# A nanobody against a pithovirus sulfhydryl oxidase

The surface we are concerned with was mostly helical, with a few loop residues at its edges, and it mixed aromatic and aliphatic side chains with polar and positively charged ones. It belonged to a sulfhydryl oxidase from pithoviruses, and the binder was a nanobody of 116 residues.

The target sequence: MCDPISTDPKKFGCGVWFSIHMLARNCKKDSDEDNFISFMNMISQTIPCKRCREHCVRFMETHKMENFKGLIDNFGNRIGLFKWSVSIHNSVNLRLGKPLVNMSDAYMIYDADIMCQDKCGTD

The starting nanobody: QVQLVESGGGLVQPRGSLRLSCAASGFTSHLIFMSWYRQAPGKEREMVSTIDVSFGSKNYSDSVKGRFTISRDNAKNTVYLHMNSLKPEDTAVYYCNAESIPNDPWGQGTQVTVSS

Modelled complex:
Amino acid sequence: MCDPISTDPKKFGCGVWFSIHMLARNCKKDSDEDNFISFMNMISQTIPCKRCREHCVRFMETHKMENFKGLIDNFGNRIGLFKWSVSIHNSVNLRLGKPLVNMSDAYMIYDADIMCQDKCGTD
Amino acid sequence: QVQLVESGGGLVQPRGSLRLSCAASGFTSHLIFMSWYRQAPGKEREMVSTIDVSFGSKNYSDSVKGRFTISRDNAKNTVYLHMNSLKPEDTAVYYCNAESIPNDPWGQGTQVTVSS
């Protein structure tokens, strides 16, 4: 579970990952995917940890996001960039010896329609 | 879809060696990671080793570091697990897994048995 909002630099990473996965999960059309790619390009330049930044840049060079646009699952959902986002997260987890994120669990967690239906911020 | 076929399992003496193979077929252009997992009777499936199929970065569980080596033949979309200095506790069904699109398929598994 991601910590609530925190001023601790070690905890900002959790919020950044949340934003990455939310944007990727909820791509519904080409422009959403283009916006995600622009977002990731900006984020990769501002990661505070140099090793983390270098790792992410390397991953992005070897796994081009553009190649994951428009990929559809059996239910018509755009899953390419979402799986890409989980994969870059898992590449970091693997390097750090952390458990890998299960794709099916992550897919359900970051569905904006499920997460906030009526009263965002109240429950 | 990506399909995975494992091979190379069998019965081996302690301190022996085996080489497992996992061949990926189908739509492999979005293949990101390939991993070996194992599951001994009555235990949870555990990660053994993972390789990034594009960059070649590798990781190993502590229980196999120094004894097992993961490698990939890029031309064949095949990943190998070279298992050396085998111990009875390495006895398990070994599974190949891929992180790909649209799914993360598993192979059917190959039995490795290290006799005492």
């Amino acid at each position: 579970m991601c910590d609530p909002i925190s001023t601790d630099p070690k905890k900002f990473g959790c919020g950044v990952w949340f934003s990455i996965h939310m944007l990727a999960r909820n791509c519904k059309k080409d422009s959403d995917e283009d916006n995600f790619i622009s977002f990731m390009n900006m984020i990769s330049q501002t990661i505070p940890c140099k090793r983390c930044r270098e790792h992410c840049v390397r991953f992005m060079e070897t796994h081009k996001m553009e190649n994951f646009k428009g990929l559809i699952d059996n239910f018509g959902n755009r899953i390419g960039l979402f799986k890409w986002s989980v994969s870059i997260h898992n590449s970091v987890n693997l390097r750090l010896g952390k458990p890998l994120v299960n794709m099916s669990d992550a897919y359900m967690i970051y569905d904006a329609d499920i997460m906030c239906q009526d009263k965002c911020g109240t429950d | 879809q990506v399909q995975l076929v494992e091979s190379g399992g069998g019965l081996v003496q302690p301190r022996g060696s085996l080489r497992l193979s996992c061949a990926a077929s189908g739509f492999t252009s979005h293949l990101i990671f390939m991993s070996w997992y194992r599951q001994a009777p009555g235990k949870e499936r555990e990660m053994v080793s993972t390789i990034d199929v594009s960059f070649g970065s590798k990781n190993y569980s502590d229980s196999v570091k120094g004894r097992f080596t993961i490698s990939r033949d890029n031309a064949k979309n095949t990943v190998y697990l070279h298992m050396n200095s085998l111990k009875p506790e390495d006895t398990a069904v070994y599974y190949c897994n891929a992180e790909s699109i649209p799914n993360d398929p598993w192979g059917q598994g190959t039995q490795v048995t290290v006799s005492s």

Nothing here was measured: the structures were computed, and the effect of each replacement was inferred from how well the modelled interface was rated. Each variant was compared with the parent, meaning the best design up to that point. Replacements always refer to the nanobody, which is numbered straight along its chain rather than by an antibody scheme.

## The three binding loops

Let us begin in CDR2 with F55W, under which interaction with the target was predicted to be about the same. Tryptophan offered a larger aromatic surface than phenylalanine, but neither the starting design nor the variant could be placed reliably on the target, so there were no trustworthy contacts to compare. The parent stayed.

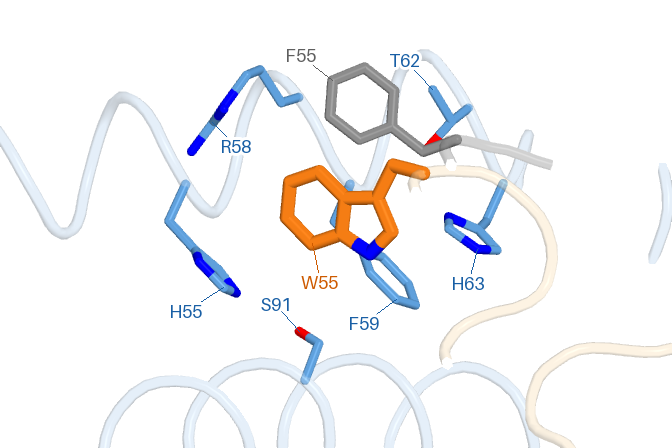
F55W near target H55, R58, F59 and T62, with the old side chain in gray, the new one in orange and target residues in blue. Only one of the repeated predictions is pictured each time, with dashes for its possible hydrogen bonds; only those that persist from model to model count as bonds in the text.

T50N, at the base of CDR2, yielded what was predicted to be a looser binder. It exchanged a compact, branched side chain for a longer, more polar amide. The binding position remained uncertain, so I cannot tie the loss to a contact.

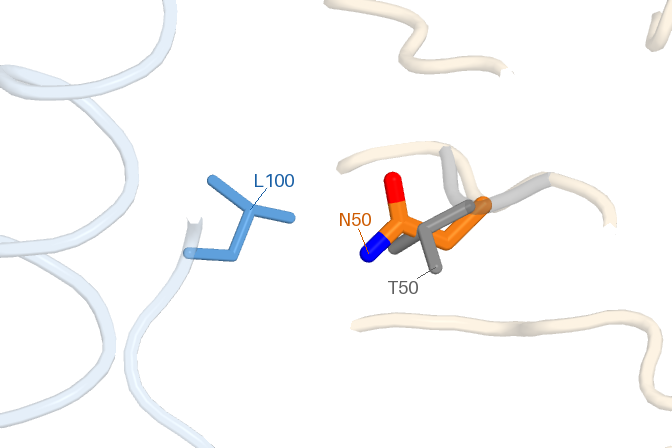
T50N with target L100, the old binder laid onto the new pose.

The E99R variant, in CDR3, was expected to bind less strongly. This reversed a charge, which could be unwelcome on a surface bearing lysine and arginine, but without a dependable model of the complex that was only a guess.

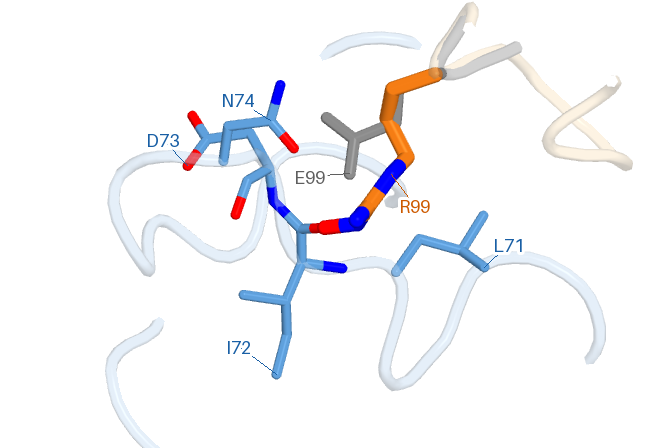
E99R with target L71, I72, D73 and N74, the old binder laid onto the new pose.

Under I32P, in CDR1, the modelled interaction was disfavored. Proline restricts the backbone and gives up much of isoleucine's hydrophobic reach. Either might have mattered, but the placement was again too uncertain to tell.

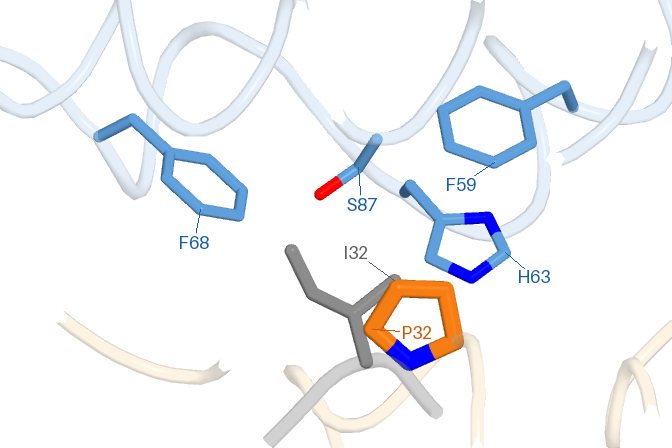
I32P with target F59, H63, F68 and S87.

Back in CDR2, D52N gave a looser binder in the prediction. Asparagine kept the size and polarity of aspartate while dropping its charge. The nanobody still found no settled position, and neutralizing this residue was evidently no help in itself.

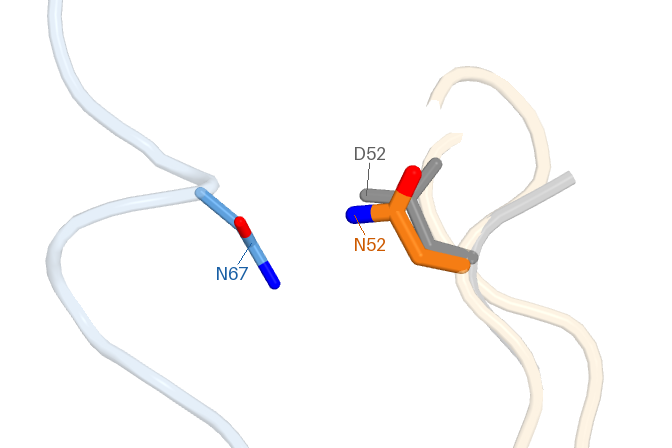
D52N with target N67, the old binder laid onto the new pose.

The S100G variant, in CDR3, was predicted to bind about as strongly as the parent. Removing the side chain and freeing the backbone made little difference, although with both complexes unresolved this was weak evidence about the site.

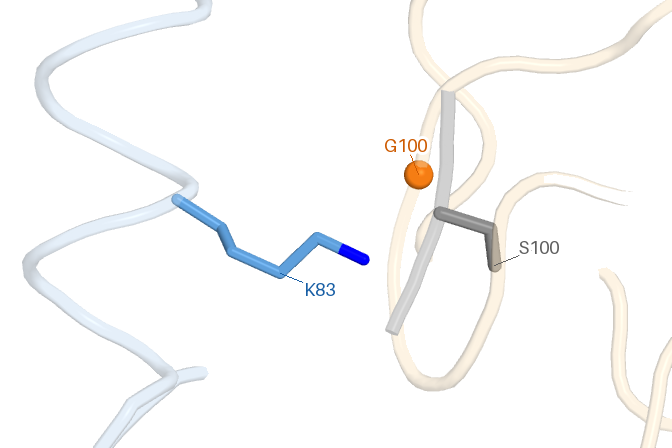
S100G with target K83.

With T50R, the computed interaction was disfavored. A long, positively charged side chain thus joined asparagine as a poorer choice than threonine, again with no reliable contacts to explain it. The starting design was still the parent.

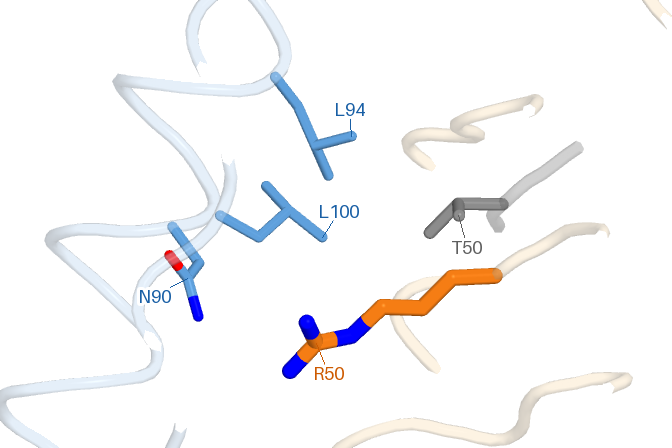
T50R with target N90, L94 and L100.

## CDR1 and CDR2 against the target helices

D52L yielded a predicted tighter binder and became the new parent. For the first time the nanobody took up a credible position, with its L52 resting against target S91. Leucine is close to aspartate in shape, but it can be covered at an interface without the cost of stripping water from a charged group. Since asparagine had not helped, I would infer that the nonpolar surface mattered, beyond the loss of charge.

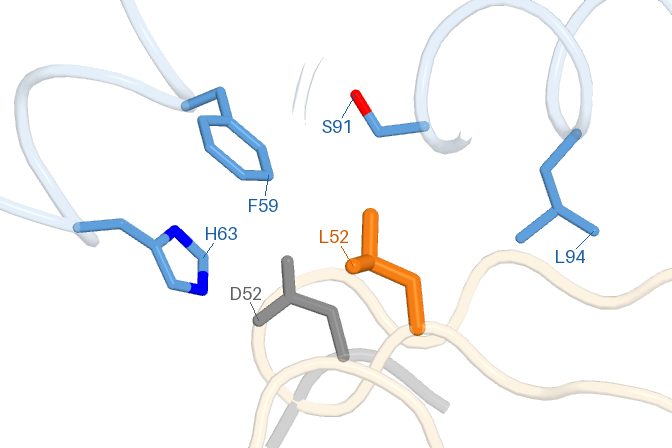
D52L with target F59, H63, S91 and L94.

On this new parent, the F55L variant was expected to bind about as strongly. The phenylalanine had lain against target H55, R58, F59 and T62, whereas leucine only grazed H55, R58 and F59. Elsewhere, binder F33 gained contact with target L94 and binder L52 with target F59, while the backbone of binder P102 lost a hydrogen bond to target K83. The gains may have offset the losses, and F55 was kept.

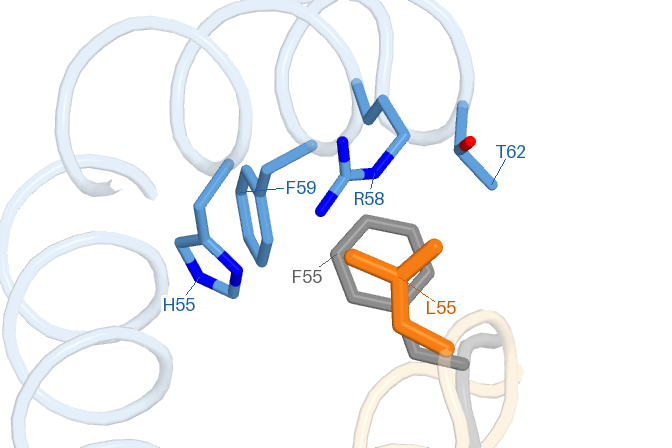
F55L with target H55, R58, F59 and T62.

Under I32L, the predicted interaction was essentially unaffected. Isoleucine had touched target F59, F68 and S87; leucine kept F68 and S87 but traded F59 for K83. Binder S54 exchanged its hydrogen bond to target H63 for simple contact, and binder F33 left target S91. Binder P102 met target D73 and lost its backbone bond to K83. This partly aromatic patch seemed to accept either hydrophobic isomer, and the parent was unchanged.

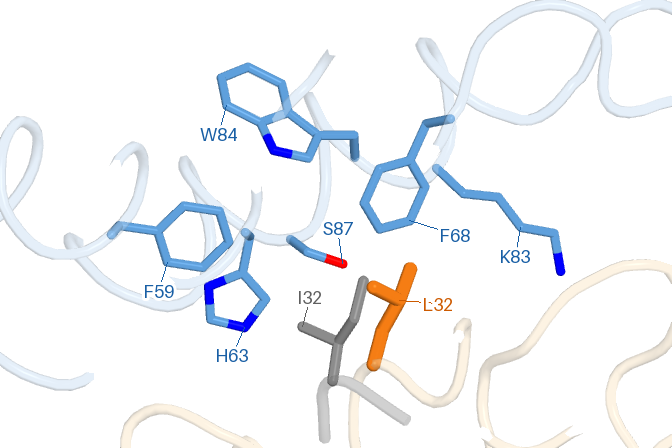
I32L with target F59, H63, F68, K83, W84 and S87.

## Along the target helix from K83 to R95

D104Y, in CDR3, produced a looser binder in the model. The aspartate had formed a salt bridge with target K83, and with tyrosine there the nanobody could no longer be positioned with confidence. A neutral ring cannot replace that pairing of charges, so the salt bridge probably helped to hold the loop against the target.

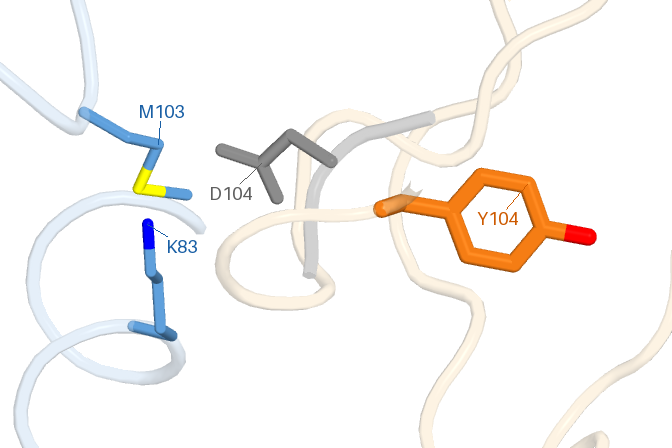
D104Y with target K83 and M103.

The L52T variant was predicted to bind less strongly. Leucine had been in contact with target S91, and with threonine the well-defined arrangement disappeared. Threonine is shorter and carries a hydroxyl. Taken with aspartate and asparagine, it suggested that this position needed a nonpolar side chain long enough to reach the helix.

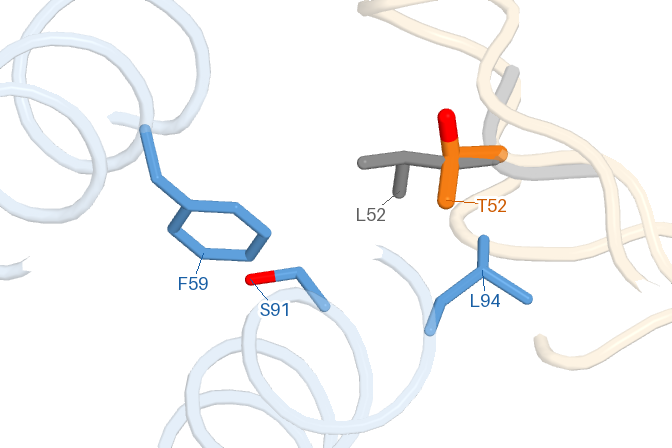
L52T with target F59, S91 and L94, the variant laid onto the earlier design's pose.

Under N59D, in CDR2, the computed interaction was disfavored. The asparagine had sat against target L94, and the variant had no dependable placement. The two side chains are almost the same size, so the likely difficulty was putting a charge against the leucine with nothing to compensate for it.

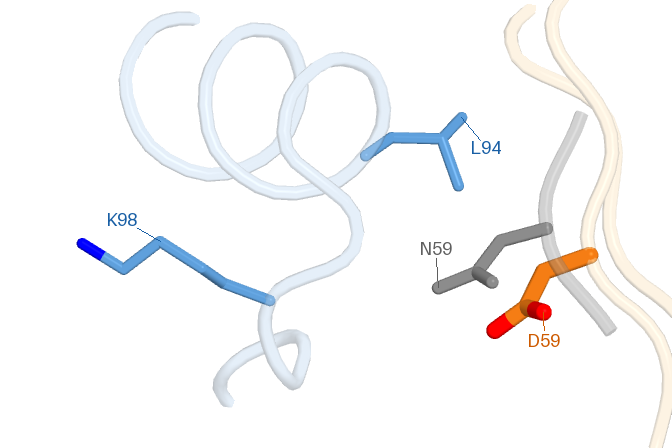
N59D with target L94 and K98.

S57D, also in CDR2, yielded a binder predicted to be much tighter, and it was carried forward. Serine had touched target L94; aspartate kept that contact and reached target R95 as well. Binder F33 gained contact with L94, while target K83 lost its contact with binder I101 and its hydrogen bond to the backbone of binder P102.

Why should an aspartate suit position 57 and not 59, when both bordered L94? A plausible reading is that at 57 it came beside a positively charged arginine. The model showed contact there rather than a defined salt bridge, so the attraction is an inference.

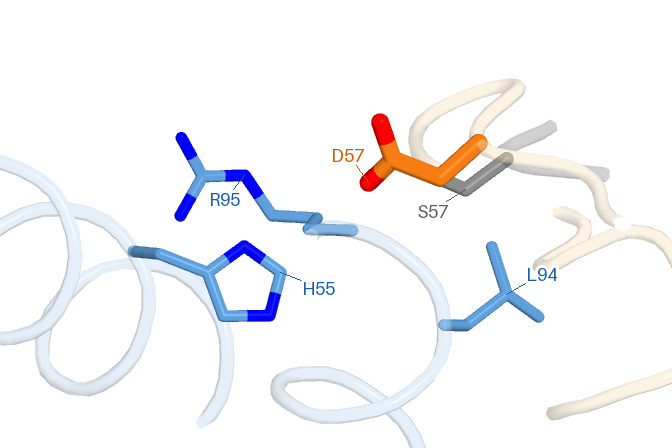
S57D with target H55, L94 and R95.

## CDR3 beside the target's K83

The parent now carried D52L and S57D, and its S100L variant was expected to bind less strongly. Both serine and leucine made a hydrogen bond to target K83 through the backbone. Around them, binder I101 gained contacts with target G80 and K83, binder H30 moved from target N67 to F68, and binder F33 lost target L94.

The contacts did not single out a cause. Since glycine had been tolerated, albeit in the starting design, the added bulk may have nudged the nanobody into a poorer fit.

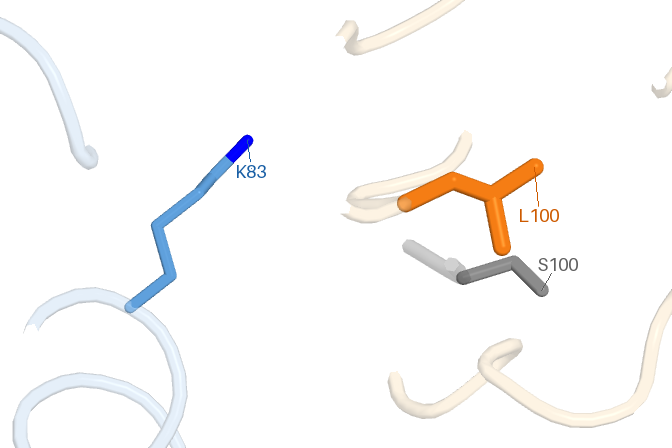
S100L with target K83.

## The CDR2 face of the interface

F55L was tried again on this parent, and the predicted interaction was again about unchanged. Phenylalanine had contacted target H55, R58 and F59, while leucine retained only R58. Binder L52 shifted from target S91 to F59, and binder S54 met target T62. Neighboring residues appeared able to make up for the smaller side chain, and the parent kept F55.

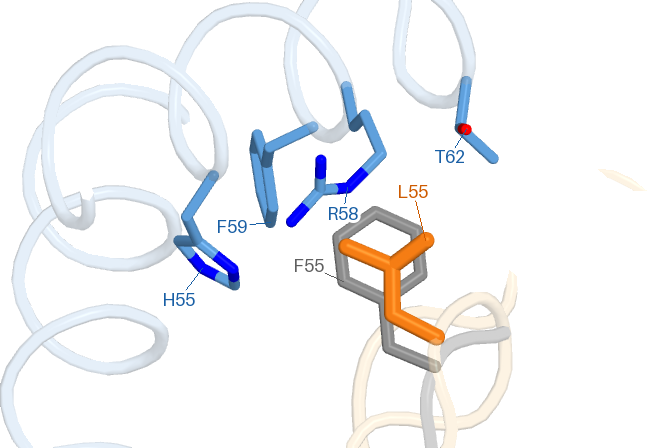
F55L with target H55, R58, F59 and T62.

T50R, also repeated on this parent, yielded a far looser binder in the prediction. This time we could see what was given up: threonine had fitted against target L100, and with arginine no reliable complex remained. A long, charged side chain was probably hard to accommodate beside that leucine.

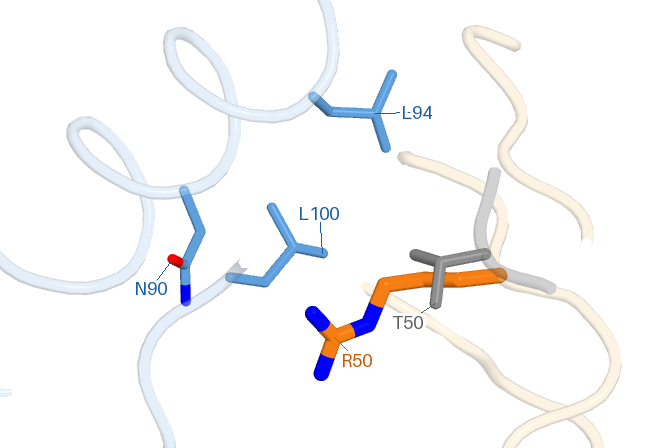
T50R with target N90, L94 and L100.

The K58Q variant was predicted to bind about as strongly and was not adopted. Lysine and glutamine each made only glancing contact with target L94. Although it lay between binder D57 and N59, this position seemed to contribute little, and its charge appeared dispensable.

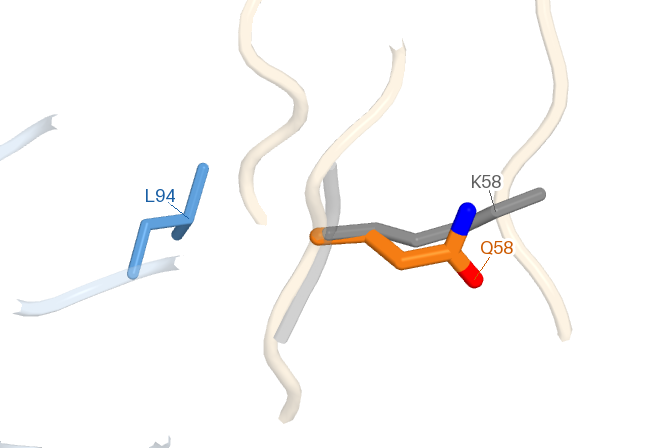
K58Q with target L94.

Under T50H, the modelled interaction was disfavored. Histidine still touched target L100, as threonine had, but binder D57 lost its contact with target R95. Binder H30 exchanged its packing against target N67 for a hydrogen bond to that residue's backbone and contacts with target F68 and L71.

Asparagine, arginine and histidine are all larger than threonine, and all fared worse. I would infer that room at position 50 was limited, and that the ring may have displaced the nanobody enough to separate its D57 from the target's arginine.

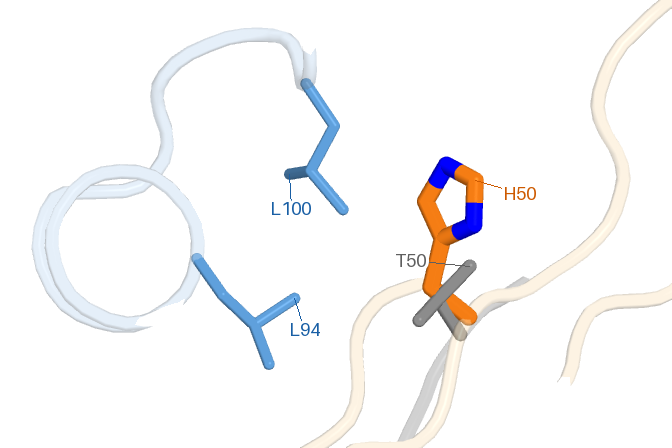
T50H with target L94 and L100.

## The interface as a whole

The best design overall carried D52L and S57D. It was predicted to bind far better than the starting nanobody, though its modelled interface was only moderately confident.

Its sequence: QVQLVESGGGLVQPRGSLRLSCAASGFTSHLIFMSWYRQAPGKEREMVSTILVSFGDKNYSDSVKGRFTISRDNAKNTVYLHMNSLKPEDTAVYYCNAESIPNDPWGQGTQVTVSS

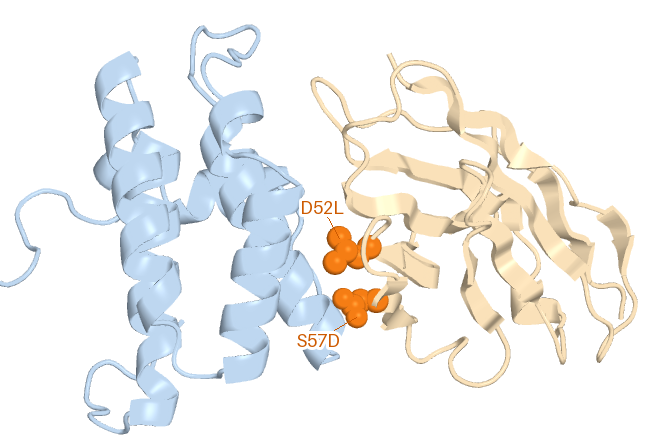
The whole final complex, with the target in pale blue, the binder in pale orange and the side chains that differ from the start as orange spheres.

So what did this target want? Along its helix from K83 to R95, the predictions favored an acidic binder residue near each basic end: D104 pairing with target K83, and D57 beside target R95. Between them, they favored leucine at binder position 52 against target S91 and a neutral N59 against target L94. A compact T50 was preferred against the target's L100.

Binder F33 covered target S87, N90, S91 and L94, while binder I101 met target N67, F68 and L71, though neither was varied. Binder E99 touched target K83 and hydrogen-bonded to S87, and the backbone of binder S100 bonded to K83. The target's aromatic patch around F59 and F68 accepted isoleucine or leucine at binder position 32, and there was latitude among hydrophobic side chains at 55 and between lysine and glutamine at 58.

The predictions argued against larger residues at binder position 50, polar ones at 52, aspartate at 59, leucine at 100 and giving up the acid at 104. On weaker evidence, they also disfavored proline at 32 and arginine at 99. Above all, they favored nonpolar surface against the middle of the helix and negative charge where a target lysine or arginine was within reach.